Designing an antibody for a charged patch of methionine–tRNA ligase

A surface crowded with charged side chains is hard to grip, because a binder must repay each one for the water it displaces. This site on methionine–tRNA ligase from Gammaproteobacteria poses that problem, mixing acids, lysines and arginines with only a little hydrophobic surface.

The target sequence: MRIIVMSNKITIDDFLKIDLRIGKIIGAKAVEDSRKMIELKVDIGEETRTVFAGIKKSYQPESLVDKLVVVITNLEPREMKFGTSDGMILAAQDEEVVILQPEKNIKPGSKIS

The starting antibody Fv: VH: QVQLQESGPGLVAPSQSLSITCTVSGFSLTSYAVNWVRQPPGKGLEWLGMIEIYGDAYYNSALKSRLSISKDNSKSQVFLKMNSLHTDDTARYYCARSVNNALGYWGQGTTLTVSS VL: DIVLTQSPASLSASVGETVTITCRASGNIPFDLAWYQQKQGKSPQLLVYYANRLADGVPSRFSGSGSGTQYSLKINSLQPEDFGSYYCQHKDYGSSTFGGGTKLEIK

In silico complex, binder last:
């Protein structure tokens, strides 16, 4: 018997839909028409992506270059007035927004599971 | 516009070496990886390897001992070298650019015939 | 190393029919699968990436589906321009493999 239940829990198959990889920020600039957004150029191994991240209140753009980050690489591109965002970097938030990084150095494009 | 174009020798004798050049335009080799794929006449596609933005190359494990991939970023060129050619290496050779974990842009391919 | 088994190897169909081509992976490759069309004498062209996303310019009669080890490409309302060969591909960082191909012929 298959029961359809509305639940907060997801399956392992749901999680496996997400393609997470290590990225390296290779360029960053503030978005002048946005109080929150920084435009990032992110190396995800085989390509460079443009990603807009709402981290401006917590980061100066030049401090971000060369940082390793966690990237969702298979989101549908998101159109914004200031450009297209193709991916998402992960961050945690309390009073500050804090980007997530690998604990040790690892090459850009490494898959996360 | 993104373009890739292969050029190579066309005909090579067995035991010799192959050198094929992929010339790209419309994108930077410092921003995208380039892959090599071949197709023997009447047969399927075979991935040979790729070179990523920092110049590290990766190879099909079955062919790794005979392959070398390199690039010149300033000339927008990627190079495939294959040693110790056999008649089985007769194929059309393509270069293709990575995008979205797939090969979104392909060259026209160039034919290599290995014959004595 | 992942092996992709594509079926059928060849398929004949009439214009207007719906066809399905399958690609089975030797291990779990969650959504890391692409589909390509190759017309005779031409380079391959990307149809589908991430298992179910259409590449730019691909008609909506094409669709990809599947998960885990089982993937499919469906062509609704087959058109004369759809005959040719179709390949699935799994690409991981620094490695890749193609399926053996499916030749689609018009009856």
């Amino acid at each position: 018997m298959r029961i359809i239940v509305m639940s907060n829990k997801i399956t392992i198959d749901d999680f496996l839909k997400i393609d997470l990889r290590i990225g390296k920020i290779i360029g960053a600039k503030a978005v002048e028409d946005s109080r929150k957004m920084i435009e990032l150029k992110v190396d995800i191994g085989e390509e460079t992506r443009t990603v807009f991240a709402g981290i401006k209140k917590s980061y100066q753009p030049e401090s971000l270059v060369d940082k390793l980050v966690v990237v969702i690489t298979n989101l549908e591109p998101r159109e914004m007035k200031f450009g297209t965002s193709d991916g998402m970097i992960l961050a945690a938030q309390d009073e500050e927004v804090v980007i997530l990084q690998p604990e040790k150095n690892i090459k850009p494009g490494s898959k996360i599971s | 516009q993104v373009q890739l174009q292969e050029s190579g020798p066309g005909l090579v004798a067995p035991s010799q070496s192959l050198s094929i050049t992929c010339t790209v335009s419309g994108f930077s080799l410092t921003s995208y990886a380039v892959n090599w794929v071949r197709q023997p006449p009447g047969k399927g596609l075979e991935w040979l390897g790729m070179i990523e933005i920092y110049g590290d190359a990766y190879y099909n494990s079955a062919l790794k001992s005979r392959l070398s991939i390199s690039k010149d970023n300033s000339k927008s060129q990627v190079f495939l070298k294959m040693n110790s050619l056999h008649t089985d290496d007769t194929a059309r050779y393509y270069c293709a650019r990575s995008v979205n974990n797939a090969l979104g842009y392909w060259g026209q391919g160039t034919t290599l015939t290995v014959s004595s | 190393d992942i092996v992709l088994t594509q079926s059928p190897a060849s398929l004949s169909a009439s214009v207007g029919e719906t066809v399905t081509i399958t690609c089975r992976a030797s291990g779990n490759i969650p959504f890391d699968l692409a589909w390509y069309q190759q017309k005779q004498g031409k380079s391959p062209q990307l149809l589908v990436y991430y298992a179910n996303r259409l590449a730019d310019g691909v008609p909506s009669r094409f669709s990809g589906s599947g998960s885990g080890t089982q993937y499919s490409l469906k062509i609704n309302s087959l058109q004369p321009e759809d005959f040719g060969s179709y390949y699935c591909q799994h690409k991981d960082y620094g490695s890749s493999t193609f399926g053996g191909g499916t030749k689609l012929e018009i009856k």

Every structure here, like every gain, loss or tie, is a computational estimate and not a measurement. Numbering is sequential along each chain. Antibody residues are marked heavy or light, and all others belong to the target. Each step modifies the current lead, meaning the best design so far.

Does the antibody bind more tightly with leucine in place of light Phe31 and serine in place of light Tyr50? No, predicted binding is far weaker. The phenylalanine rests against Leu16 and Lys17, and the tyrosine against Asn74. The variant has no reliable placement, perhaps because smaller side chains cannot cover that surface.

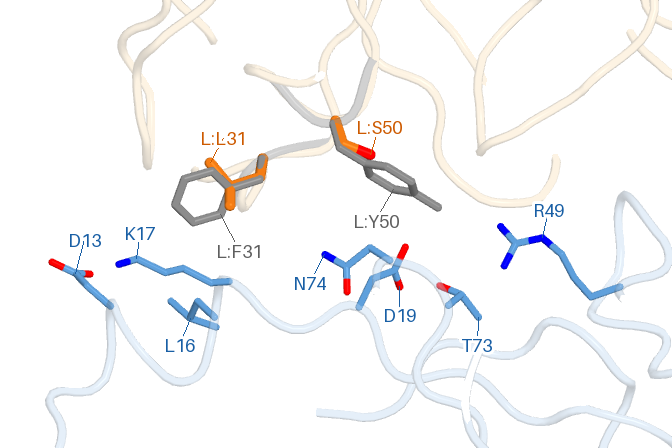
Light Leu31 and Ser50, overlaid on the earlier pose near Leu16, Lys17 and Asn74, with old side chains gray, new ones orange and target residues blue. These views use one predicted model apiece and draw its polar contacts as dashes; the text follows the consensus of the predictions, so the two can differ.

Should we expect a boost from asparagine in place of heavy Ser31 and glycine in place of heavy Ala33? No, expect a steep decline. The original residues form backbone-to-backbone hydrogen bonds with Thr48 and Glu46, respectively. Glycine may loosen that pairing, though no dependable structure emerges to check.

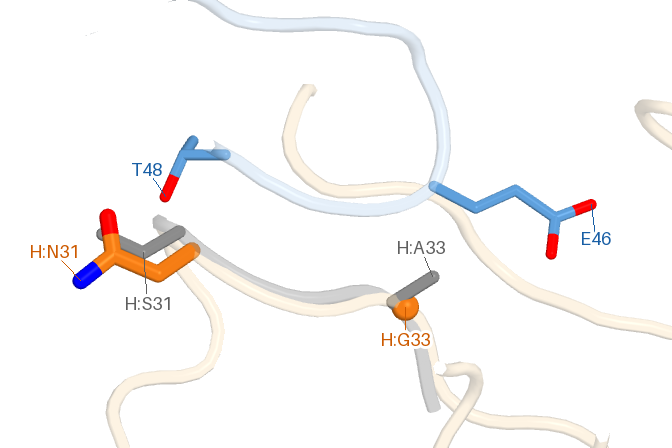
Heavy Asn31 and Gly33, with target Glu46 and Thr48.

What happens to affinity with aspartate in place of heavy Tyr54 and arginine in place of light Tyr50? Predicted affinity falls sharply. Heavy Tyr54 hydrogen-bonds to Asp43, so an aspartate could set acid against acid, while arginine removes the ring beside Asn74. Either might explain why the complex becomes uncertain.

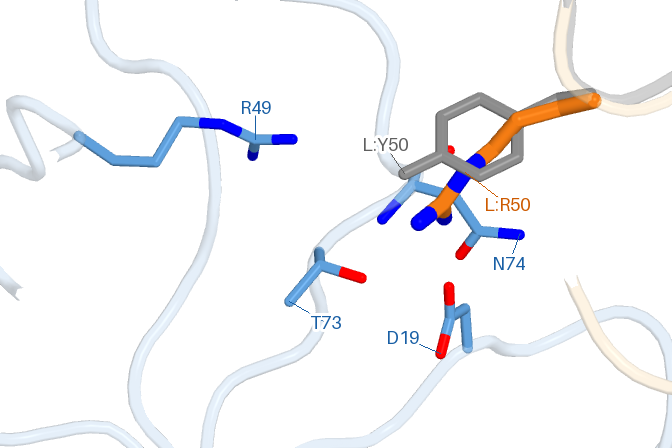
Light Arg50, overlaid on the earlier pose near Asp19, Arg49 and Asn74.

Is binding tighter with tyrosine in place of light Phe31 and histidine in place of light Tyr50? Yes, it is predicted to be tighter, and this becomes the current lead. Light Tyr31 keeps the packing against Leu16 and Lys17 and adds a hydrogen bond to Asp13. Light His50 still lies against Asn74, now hydrogen-bonds to it and to the Lys17 backbone, and meets Asp19.

Nearby, light Asp32 gains a salt bridge with Arg21 and the light Pro30 backbone bonds to Lys111, although heavy Tyr58 loses its bond to Lys107. Rings with well-placed polar atoms seem to suit this patch, but the two substitutions share the credit.

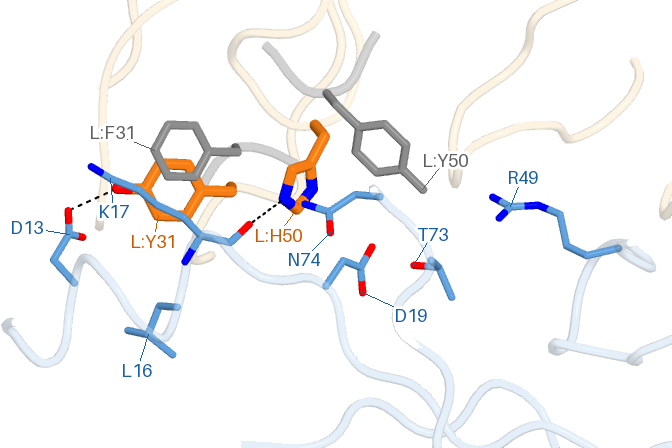
Light Tyr31 and His50, with target Asp13, Lys17, Asp19 and Asn74.

Is a boost likely from glutamine in place of heavy Tyr32 and asparagine in place of light His50? No, expect a decline. Glutamine preserves the contact with Glu47, but asparagine only grazes Asp19 and Asn74. Losing the histidine's hydrogen bonds is a plausible cause.

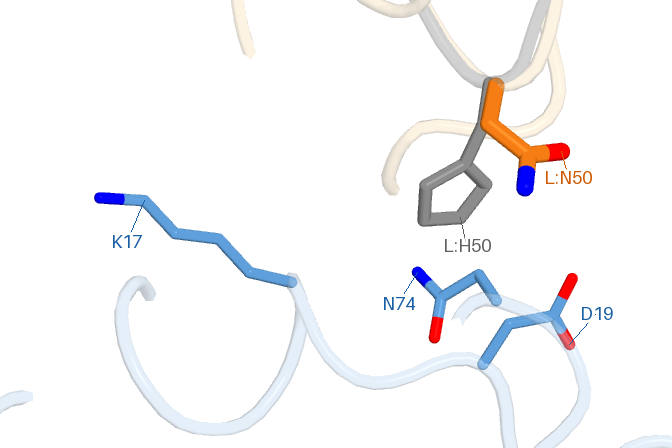
Light Asn50, with target Lys17, Asp19 and Asn74.

What do proline in place of heavy Ser98 and alanine in place of light Tyr93 do to affinity? They lower it in the prediction. Proline stays against Glu46 but lacks serine's hydrogen-bonding hydroxyl, and alanine gives up the contact with Lys107. A new bond from heavy Asn35 to Glu46 apparently fails to compensate.

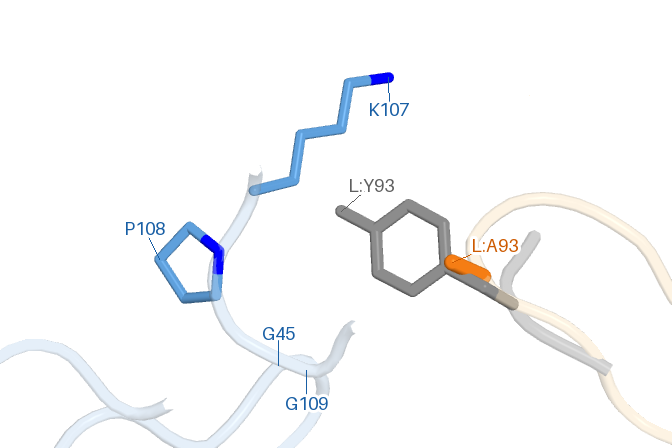
Light Ala93, with target Lys107, Pro108 and Gly109.

Does binding tighten with serine in place of heavy Tyr58 and glutamine in place of light Lys91? No, modelled binding is much weaker, with no convincing bound arrangement. The tyrosine only brushes Lys107, whereas the lysine forms a salt bridge with Glu46. Removing that positive charge is the likelier problem.

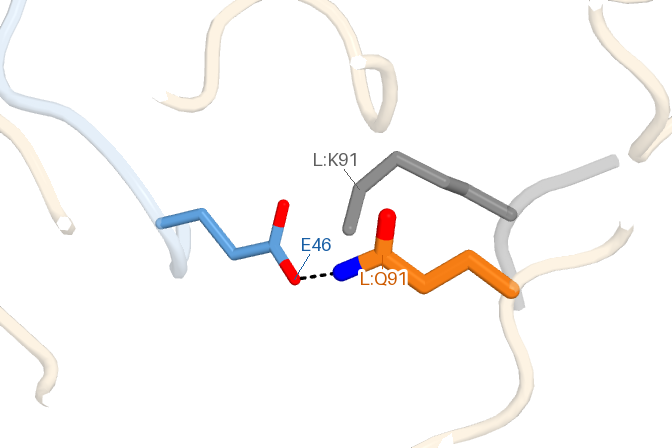
Light Gln91, with target Glu46.

Should lysine in place of heavy Asn100 and leucine in place of light Tyr31 boost binding? No, expect a large drop. The asparagine bonds to Arg49 and, through its backbone, to Glu47. Lysine might repel Arg49, and leucine cannot reproduce tyrosine's bond to Asp13, but the variant's own contacts are unresolved.

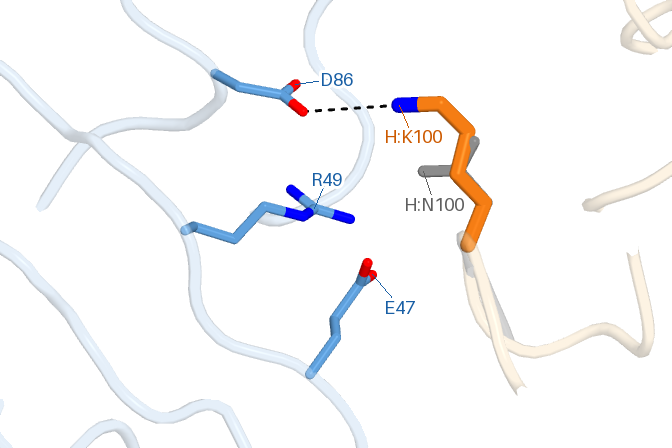
Heavy Lys100, with target Glu47, Arg49 and Asp86.

How does affinity respond to aspartate in place of heavy Asn101 and phenylalanine in place of light Tyr31? Computed affinity plunges, and the antibody finds no settled position. Phenylalanine lacks the hydroxyl for Asp13, yet the starting design accommodates it. That casts suspicion on the added acid, since heavy Asn101 sits at the fringe of Glu46 and Glu47, as well as Arg21.

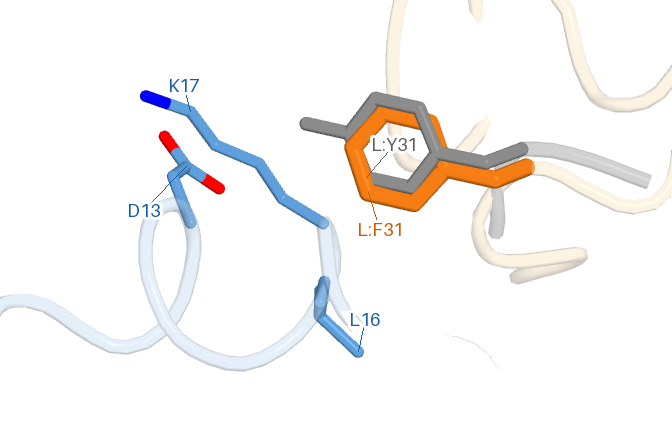
Light Phe31, with target Asp13, Leu16 and Lys17.

Does the antibody hold more tightly with aspartate in place of light Tyr31 and glutamate in place of light Asp32? No, predicted binding is essentially unchanged, so the current lead stays. The tyrosine's contacts with Asp13, Leu16 and Lys17 vanish, and glutamate keeps the salt bridge to Arg21 but not to Lys111. New hydrogen bonds, from heavy Ser31 to Lys41 and light Arg53 to the Lys17 backbone, may offset those losses.

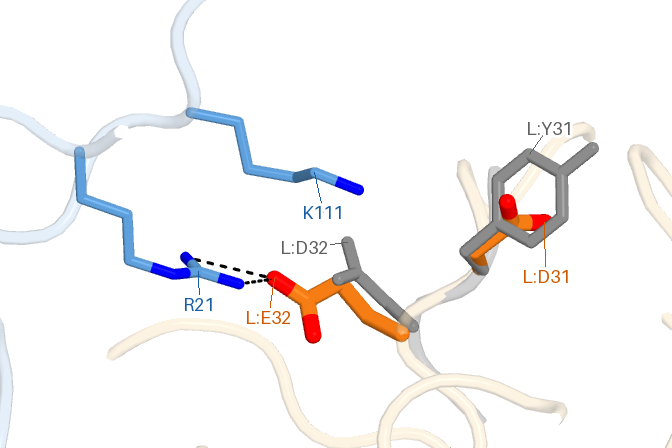
Light Asp31 and Glu32 near Arg21 and Lys111, with the old binder overlaid on the new pose.

Can we expect a boost from tryptophan in place of heavy Tyr32 and histidine in place of light Tyr31? No, expect a severe decline. Tryptophan may be too bulky where tyrosine meets Glu47, and histidine may be too short to reach Asp13. Without a trustworthy structure, both remain guesses.

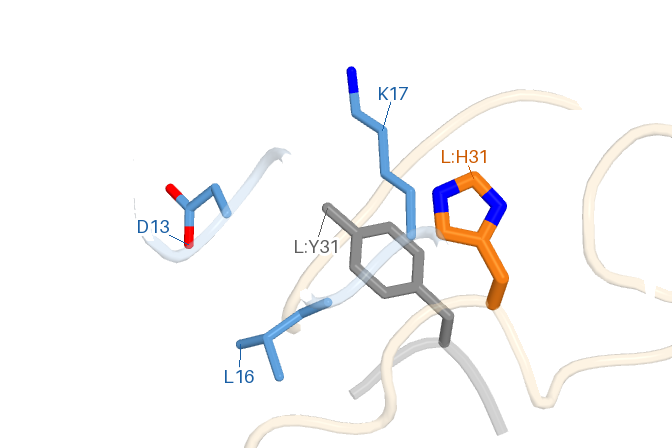
Light His31, with target Asp13, Leu16 and Lys17.

What do methionine in place of heavy Tyr32 and tyrosine in place of heavy Asn101 do to affinity? They leave the estimate about the same, and neither is kept. Methionine maintains the packing against Glu47. The new tyrosine reaches well beyond the asparagine, meeting Arg21, Ile44 and Thr73 and bonding to the Ile44 backbone. The contacts do not explain why this brings no gain.

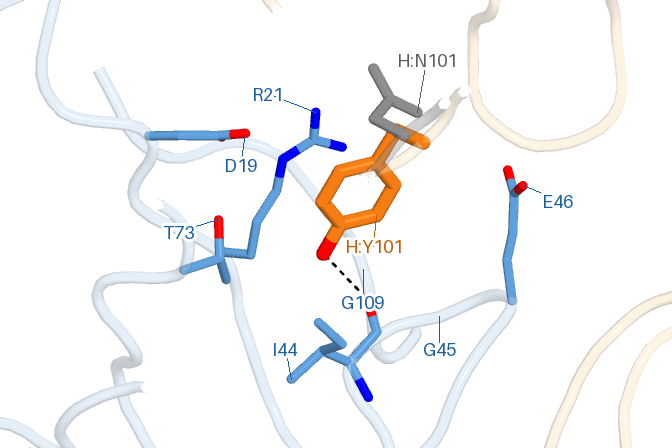
Heavy Tyr101, with target Arg21, Ile44 and Thr73.

Is binding stronger with glutamate in place of light Asp32 and serine in place of light Tyr93? No, it is predicted to be weaker. The longer acid still touches Lys111 but loses the salt bridges to it and to Arg21. That probably outweighs serine's exchange of packing for a hydrogen bond at Lys107.

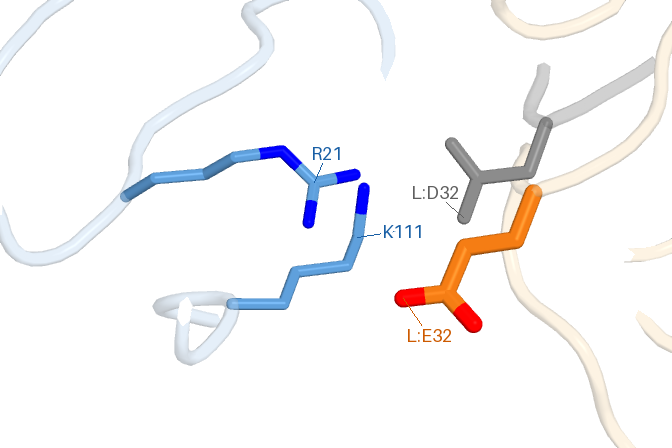
Light Glu32, with target Arg21 and Lys111.

Should binding benefit from asparagine in place of both heavy Tyr54 and light Lys91? No, expect a major loss, with no clear binding geometry. The tyrosine engages Asp43 and the lysine pairs with Glu46. Both steps that neutralize light Lys91 fare badly, suggesting its charge matters, though neither changes it alone.

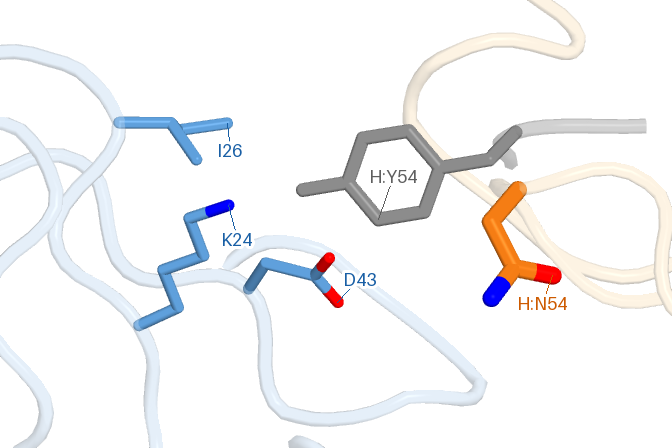
Heavy Asn54, with target Lys24, Ile26 and Asp43.

What happens to affinity with arginine in place of heavy Glu52 and leucine in place of heavy Ile53? Predicted affinity rises, and both join the current lead. The glutamate hardly reaches Gly45, while arginine lies against it and hydrogen-bonds to the backbones of Gly45 and Pro108. Leucine extends isoleucine's Asp43 contact to Glu46 and Glu47.

Light Tyr93 also gains a bond to the Pro108 backbone, while heavy Tyr54 lets go of Asp43. A long, positive hydrogen-bond donor plausibly suits this acidic loop better than another acid, though leucine's fit may matter too.

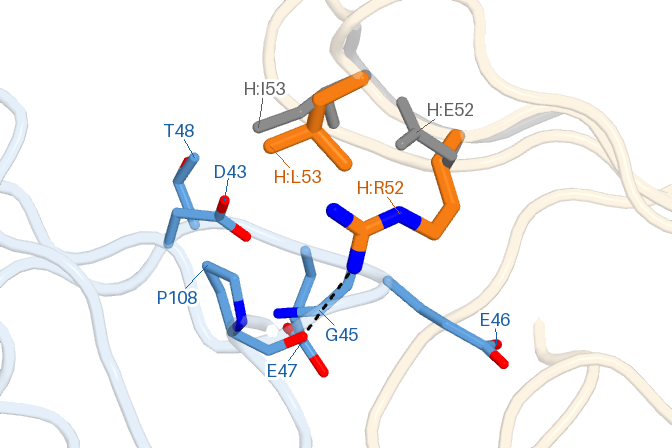
Heavy Arg52 and Leu53, with target Asp43, Gly45, Glu46, Glu47 and Pro108.

Does the antibody bind more tightly with tyrosine in place of heavy Val99 and asparagine in place of light Tyr93? Yes, modelled binding is tighter, and both are carried forward. The contacts offer no explanation. Heavy Tyr99, like valine, only skims Glu47. Light Asn93 gives up the packing against Lys107 and Gly109 and the bond to Pro108, and heavy Arg52 loses its bond to Gly45.

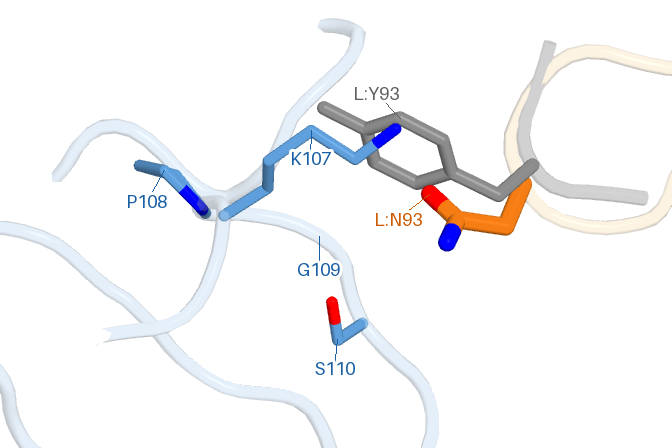
Light Asn93, with target Lys107, Pro108, Gly109 and Ser110.

Should we expect a boost from aspartate in place of heavy Arg52 and tryptophan in place of light Tyr31? No, expect a sharp decline. Aspartate loses the bond to Pro108, scarcely meets Gly45 and returns negative charge to an acidic neighborhood. Tryptophan retains only the Leu16 contact, and light Pro30 loses its bond to Lys111. These losses appear to outweigh a restored bond from heavy Tyr54 to Asp43.

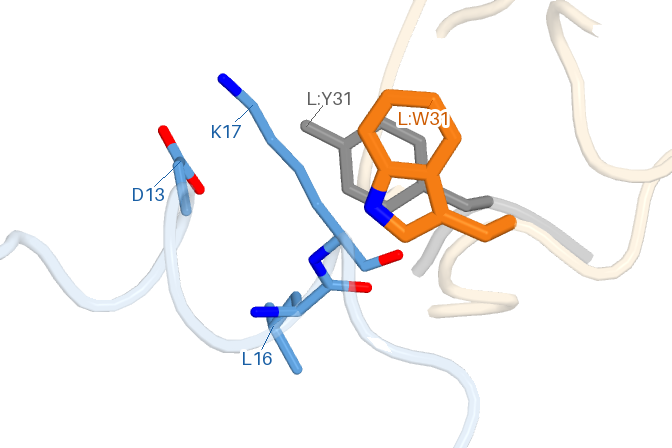
Light Trp31, with target Asp13, Leu16 and Lys17.

The best design overall carries heavy Arg52, Leu53 and Tyr99 together with light Tyr31, His50 and Asn93. It is predicted to bind far better than the start, and its interface is modelled with confidence.

Its sequence: VH: QVQLQESGPGLVAPSQSLSITCTVSGFSLTSYAVNWVRQPPGKGLEWLGMIRLYGDAYYNSALKSRLSISKDNSKSQVFLKMNSLHTDDTARYYCARSYNNALGYWGQGTTLTVSS VL: DIVLTQSPASLSASVGETVTITCRASGNIPYDLAWYQQKQGKSPQLLVYHANRLADGVPSRFSGSGSGTQYSLKINSLQPEDFGSYYCQHKDNGSSTFGGGTKLEIK

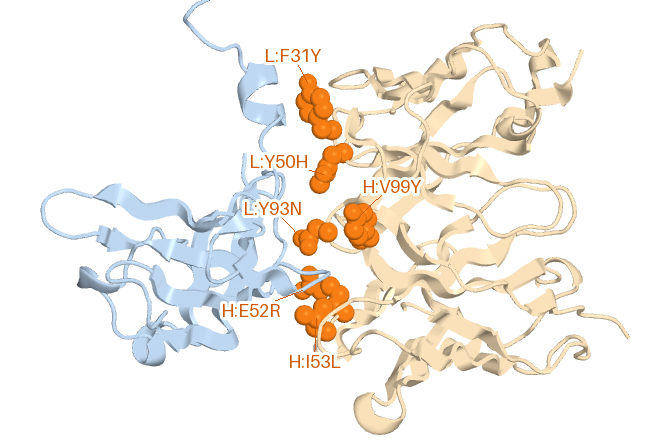
The whole final complex, with the target pale blue, the binder pale orange and side chains that differ from the start as orange spheres.

So what does this target want? The predictions favor a binder built around Glu46, with a positive charge at light Lys91, a hydroxyl at heavy Ser98, and packing from heavy Ala33, Met50 and Leu53. The backbones of heavy Ser31 and Ala33 pair with the target's own, heavy Asn100 links Glu47 and Arg49, and heavy Arg52 supplies a long donor that reaches Pro108.

On the light chain, they favor polar rings and a short acid: light Tyr31 for Asp13, Leu16 and Lys17, light His50 for Asp19, its hydrogen-bond partner in the final model, and light Asp32 between Arg21 and Lys111. The tyrosine is not indispensable, since one variant with aspartate there holds level.

The predictions discourage adding acids beside the stretch from Asp43 to Glu47, neutralizing light Lys91, or removing the ring at light position 50. Because substitutions come in pairs, each preference is an inference, and extra contacts alone do not guarantee better predicted binding.